# A nanobody against UPF0235 protein IP84_15770, swap by swap

The target was the bacterial UPF0235 protein IP84_15770.

Target sequence: MQTLRLKVKPQARESRLEQLADGTWLAQVKAPPVDGKANQEVIALVAAHFGVRAAQVTIKSGASGRMKRVTVDD

Starting nanobody, numbered sequentially along the chain: EVQLVESGGGVVQPGGSLRLSCAASGFRIGFFKMAWYRQAAGIERELIASIVYPDNRDYVDSVKGRFTISRDNSENTMYLQMNSLRAEDTGLYYCARKNIGKGEEQYWGQGTLVTVSS

Structure prediction before any mutation:
Amino acid sequence: MQTLRLKVKPQARESRLEQLADGTWLAQVKAPPVDGKANQEVIALVAAHFGVRAAQVTIKSGASGRMKRVTVDD
Amino acid sequence: EVQLVESGGGVVQPGGSLRLSCAASGFRIGFFKMAWYRQAAGIERELIASIVYPDNRDYVDSVKGRFTISRDNSENTMYLQMNSLRAEDTGLYYCARKNIGKGEEQYWGQGTLVTVSS
């Protein structure tokens, strides 16, 4: 199980995942930050990158603002 | 558990080349910022090269053009190709999985010794 630091940018023009120079991941998602829609898109992006199922990806609650901890159970 | 094991160090003449390897286990190297550090006697460890996804590399000026960081995610191994070696490159070379935030662990290997001498 691996834990990533990930920043979420909702309502972006494109859905993409990149890694910043400091090692933080940046998830740009088209979805608005409501009703878990942005989180669902983040899970899909991380799952695709890691080559795992969405069920293996968890966004940890309690992270403040746009900075999240995301676990990948593989 | 997270482990990093460096290898490939040795004795080489000025102008020579070495390739260092860092075998990682317990995590996927492609998900983290990975780095090489070196430590000469009496000096703090210094960051010399780093790599992030997809293959964005950064180097300190003293090694640019001479050293190349790379990785093979399928082998879970990072490399440092060192060309045109100089006496000042002598030191203990460490691979690292870089921490990002306060309270997160940075992981190190045990180091591999590189000696550049005539």

Every structure and every effect on binding described here was predicted by computer rather than measured.

## The CDR1 and CDR2 loops

Round 1 tried R28I, which gave a far poorer predicted binder than the starting template. In CDR1, R28 had formed a salt bridge with target D74, rested against Q2, and made hydrogen bonds involving backbone atoms with target Q2 and F50. The variant could not be placed reliably on the target. Isoleucine has neither the charge nor the reach of arginine, so losing the pairing with D74 was a likely cause.

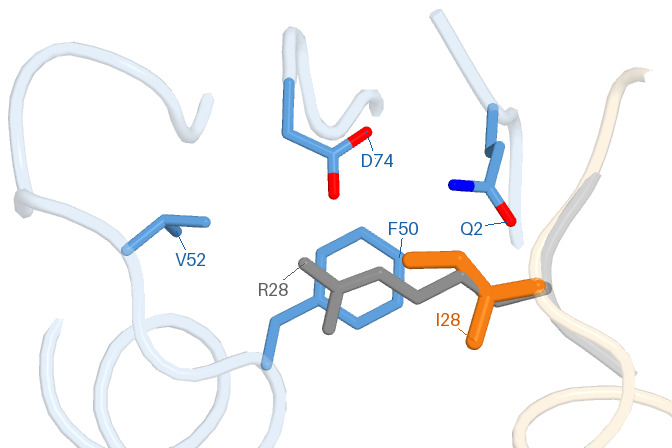
R28I overlaid on the template's pose, with the old side chain in gray, the new one in orange, and target Q2, F50, V52 and D74 in blue. Throughout, dashed lines are the polar contacts of just the one model drawn; the text goes by what most predictions agree on, which may be fewer bonds.

In round 2, Y53R was predicted to destabilize the complex severely and was dropped. In CDR2, Y53 had lain against target Q19, W25 and H49, with a backbone hydrogen bond to Q19. No convincing arrangement emerged with arginine, perhaps because a flexible, charged chain was a poor substitute for a flat ring beside the target's aromatic residues.

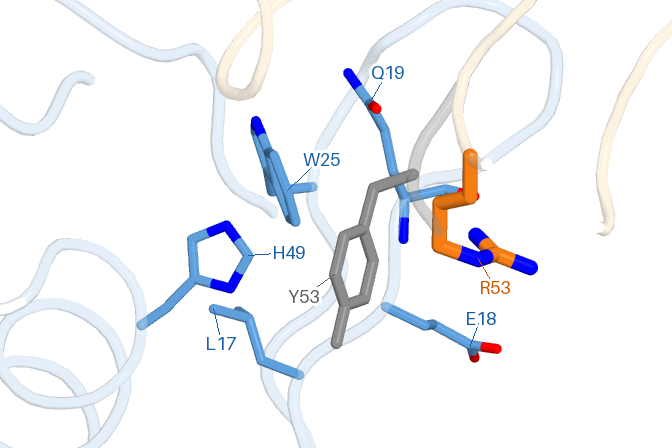
Y53R overlaid on the template's pose, near target Q19, W25 and H49.

Round 3 brought F32Y, and predicted affinity was higher. In CDR1, F32 had only grazed target Q2, T3 and Q19. Tyrosine settled against Q2 and hydrogen-bonded to both that residue and the backbone of T3. The added hydroxyl probably let the ring engage a polar patch that phenylalanine could not satisfy. This variant became the template.

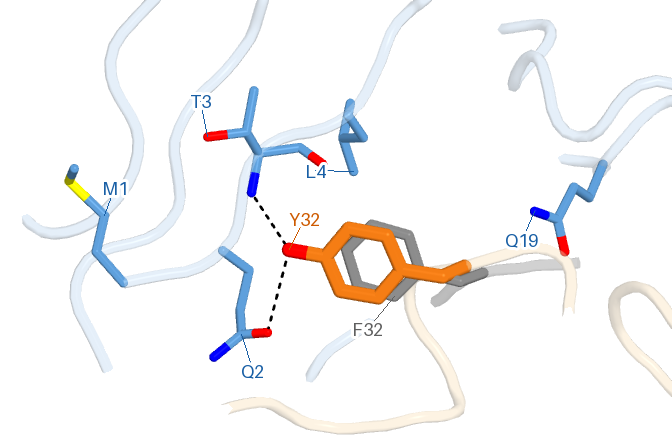
F32Y beside target Q2, T3 and Q19.

## CDR3 and the edge of the interface

Round 4 combined K98I+K102P, a pair expected to help. Neither CDR3 position held a lasting contact with the target before or after, so contacts did not explain the gain. Proline might have stiffened the loop, or shedding positive charge might have mattered, but neither swap was tested alone. Both were carried forward.

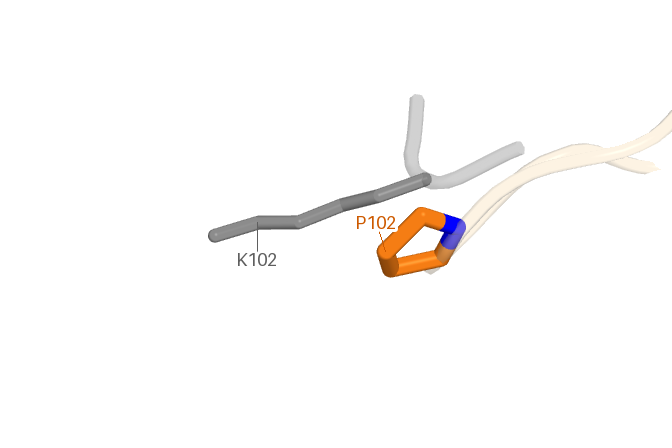
K102P, with no target residue near enough to be drawn.

With G30W in round 5, predicted affinity was about the same. In CDR1, G30 had brushed target W25 and F50, whereas tryptophan leaned fully on F50. The extra packing brought no evident net benefit, and the template kept its glycine.

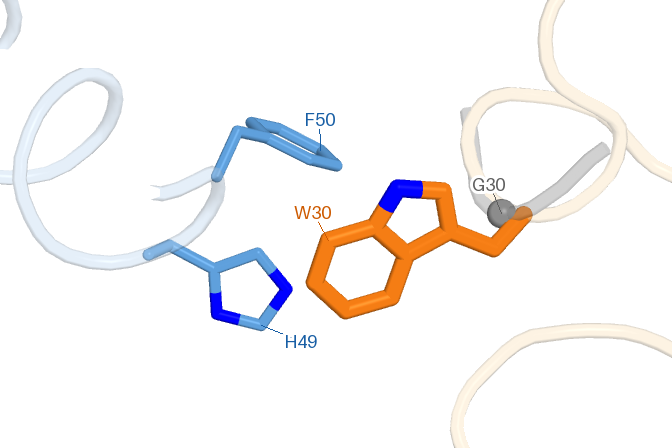
G30W beside target H49 and F50.

## The aromatic residues of CDR1 and CDR2

Round 6 tested Y32N, which was expected to hurt badly. Y32 had packed against target Q2 and hydrogen-bonded to Q2 and the T3 backbone, while the asparagine variant had no dependable docked position. Together with the phenylalanine result, this suggested that the site needed a polar group held out on a long, rigid side chain. Tyrosine stayed.

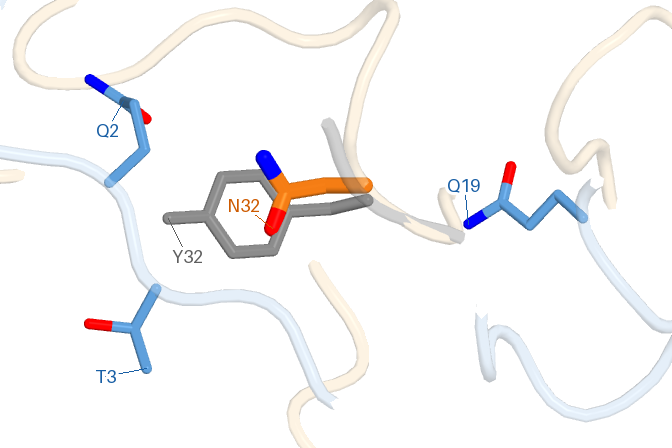
Y32N overlaid on the template's pose, near target Q2, T3 and Q19.

F31W+V52M, in round 7, made a much poorer predicted binder and was set aside. Binder F31 had nestled among target Q2, L4, F50 and V72, with a backbone hydrogen bond to W25, and binder V52 in CDR2 had touched target Q19. With both side chains enlarged, the binding geometry became uncertain. Crowding was plausible, though neither swap could be singled out.

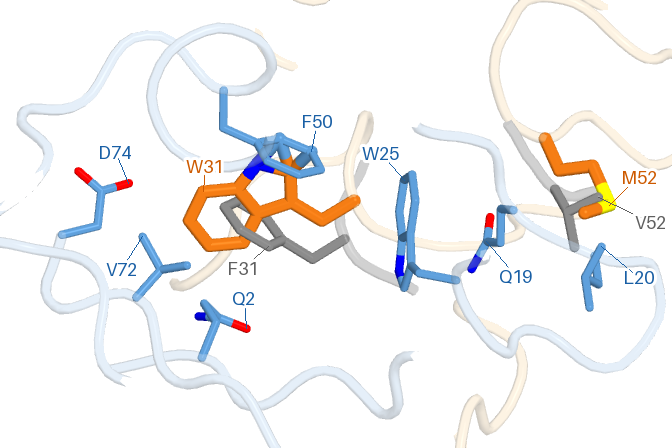
F31W+V52M among target Q2, Q19, W25, F50 and V72.

Round 8 paired F31V+Y53N, and predicted affinity fell sharply. The pair removed the ring facing target L4, F50 and V72 along with the ring facing target Q19, W25 and H49, leaving no trustworthy model of the complex. The smaller side chains probably covered too little of these surfaces, although their separate effects were unknown. The template was unchanged.

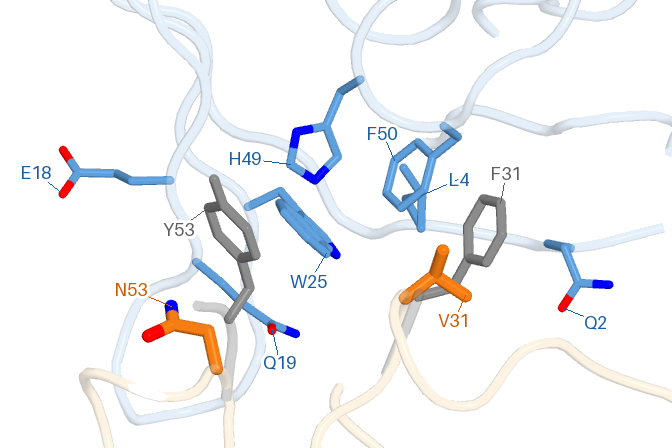
F31V+Y53N overlaid on the template's pose, near target L4, Q19, W25, H49 and F50.

## Along CDR3 and CDR2

In round 9, Q106N was predicted to stabilize the complex. The swap shortened a CDR3 side chain by one carbon while keeping its amide. Neither residue engaged the target consistently, so the contacts offered no explanation. N106 joined the template.

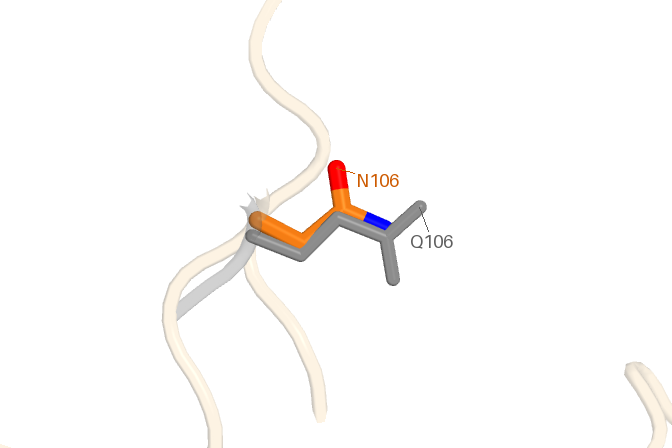
Q106N, with no target residue near enough to be drawn.

Y53V followed in round 10 and gave much lower predicted affinity. Valine kept the backbone hydrogen bond to target Q19 and still touched W25, but it no longer packed against Q19 or H49. Elsewhere, binder V52 gained contact with target A21, while binder Y32 lost its packing on target Q2. The backbone bond was apparently insufficient without the broad ring, and Y53 was retained.

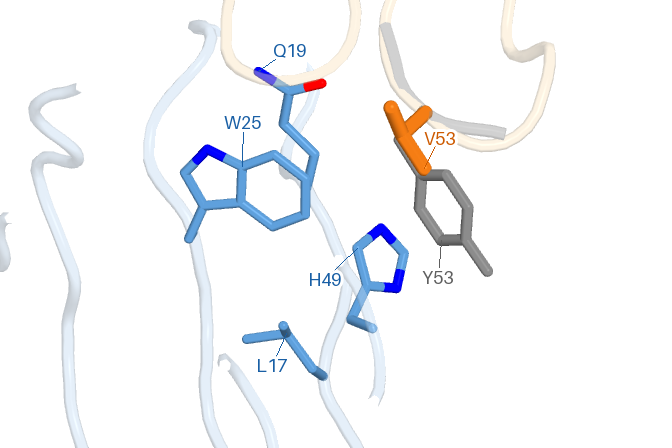
Y53V beside target L17, Q19, W25 and H49.

Round 11 tried D58S, which was expected to make little difference. Neither aspartate nor serine at this CDR2 position made a persistent contact with the target, so the negative charge seemed dispensable. The swap was not adopted.

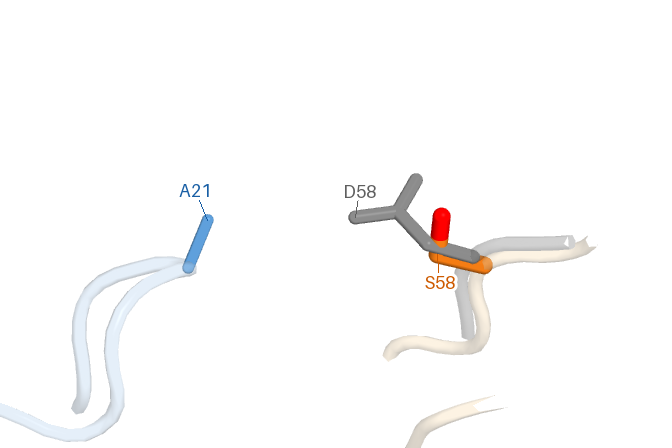
D58S near target A21.

D58Q, in round 12, left predicted affinity essentially level. The longer glutamine just reached target A21, where aspartate had made no regular contact, but so light a touch apparently added little. The template kept D58.

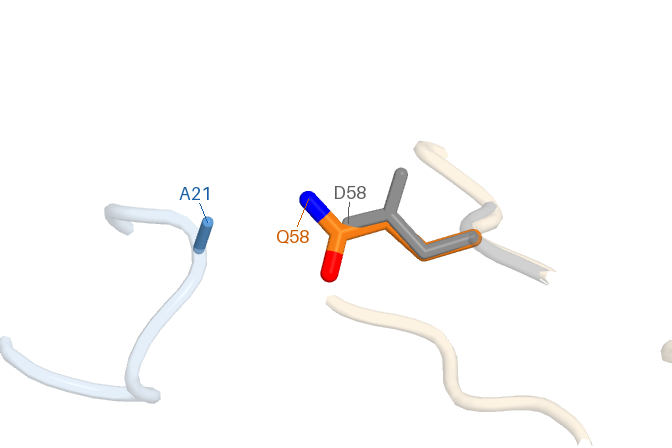
D58Q near target A21.

## CDR1 against the target's loops and strands

In round 13, K33L was predicted to destabilize the complex greatly and was discarded. Binder K33 had hydrogen-bonded to the backbone of target A21 and lain along D22 and G23 in the same loop. The leucine variant found no well-defined placement. A likely reason was that its shorter, nonpolar side chain could neither donate that hydrogen bond nor complement the acidic D22.

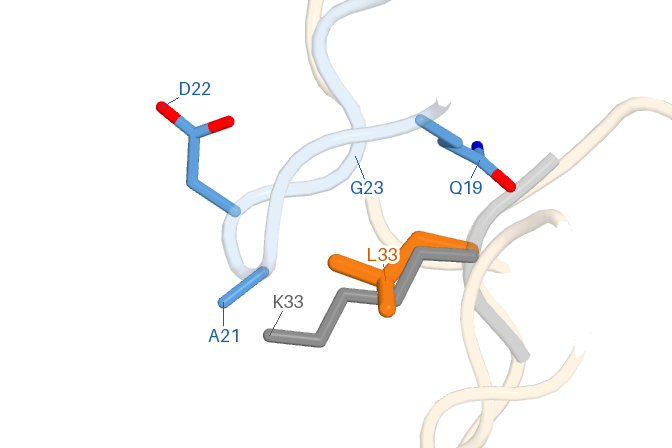
K33L overlaid on the template's pose, near target A21, D22 and G23.

Round 14 introduced F31H, a far poorer predicted binder. Phenylalanine had occupied the largely nonpolar patch of target L4, F50 and V72, whereas with histidine the complex could not be modelled with confidence. Histidine is also a flat ring, but a smaller and more polar one, which probably made it costly to bury there. F31 stayed.

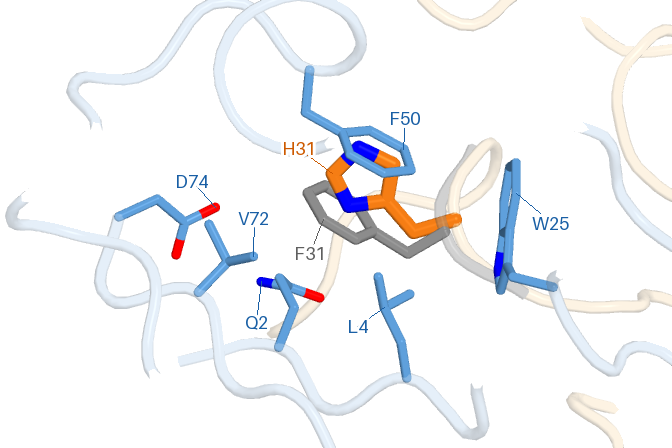
F31H overlaid on the template's pose, near target L4, W25, F50 and V72.

R28H+G30M, in round 15, was expected to hurt considerably. Binder R28 had held target Q2 and formed the salt bridge with D74, while binder G30 had only skimmed target W25 and F50. The variant's position on the target was unclear. Losing the arginine would fit the R28I result, since histidine is shorter and mostly uncharged, but methionine could also have contributed. Neither swap was kept.

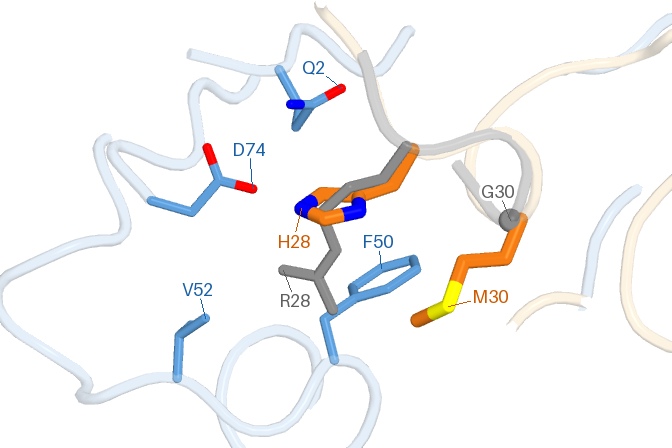
R28H+G30M overlaid on the template's pose, near target Q2, F50, V52 and D74.

With F31L in round 16, predicted affinity was much lower. Leucine preserved the packing against target Q2, L4 and F50 and the backbone hydrogen bond to W25, but lost contact with V72. Being nonpolar was apparently not enough, and the patch seemed to need the reach and shape of phenylalanine. The template stood.

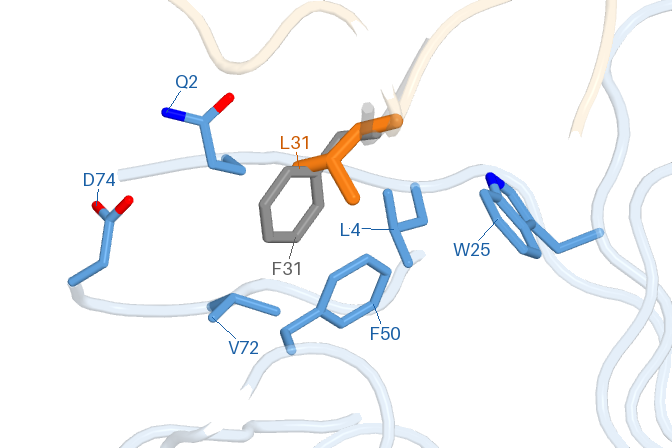
F31L among target Q2, L4, W25, F50 and V72.

## The interface as a whole

The best design of the series was the template from round 9, carrying F32Y+K98I+K102P+Q106N. It was a far better predicted binder than the start, and its interface was modelled with confidence.

Final sequence: EVQLVESGGGVVQPGGSLRLSCAASGFRIGFYKMAWYRQAAGIERELIASIVYPDNRDYVDSVKGRFTISRDNSENTMYLQMNSLRAEDTGLYYCARINIGPGEENYWGQGTLVTVSS

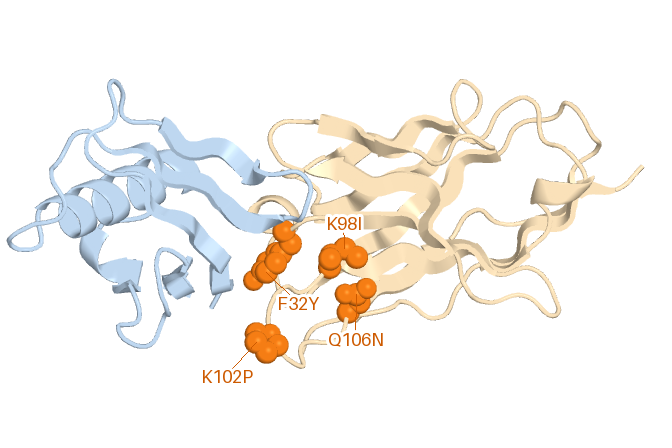
The whole final complex, with the target in pale blue, the binder in pale orange, and the side chains that differ from the start as orange spheres.

The predictions favored an interface carried by CDR1 and by Y53 in CDR2. At binder position 28 they preferred a long, positive arginine reaching target D74, and at 31 a phenylalanine fitted to target L4, F50 and V72. Position 32 did best with a tyrosine hydrogen-bonding to target Q2 and T3, position 33 with a lysine bonding to the backbone of target A21, and position 53 with a broad ring across target Q19, W25 and H49. Binder V52 touched target Q19 and binder I100 lay against target R5, G23 and T24, but neither was tested on its own.

Away from these contacts, the predictions favored I98 with P102, as well as N106, and were indifferent to the single swaps tried at 30 and 58. They argued against removing the charge at 28 or 33, trading the rings at 32 or 53 for small or flexible side chains, and changing the size or polarity of residue 31, even by a seemingly conservative swap.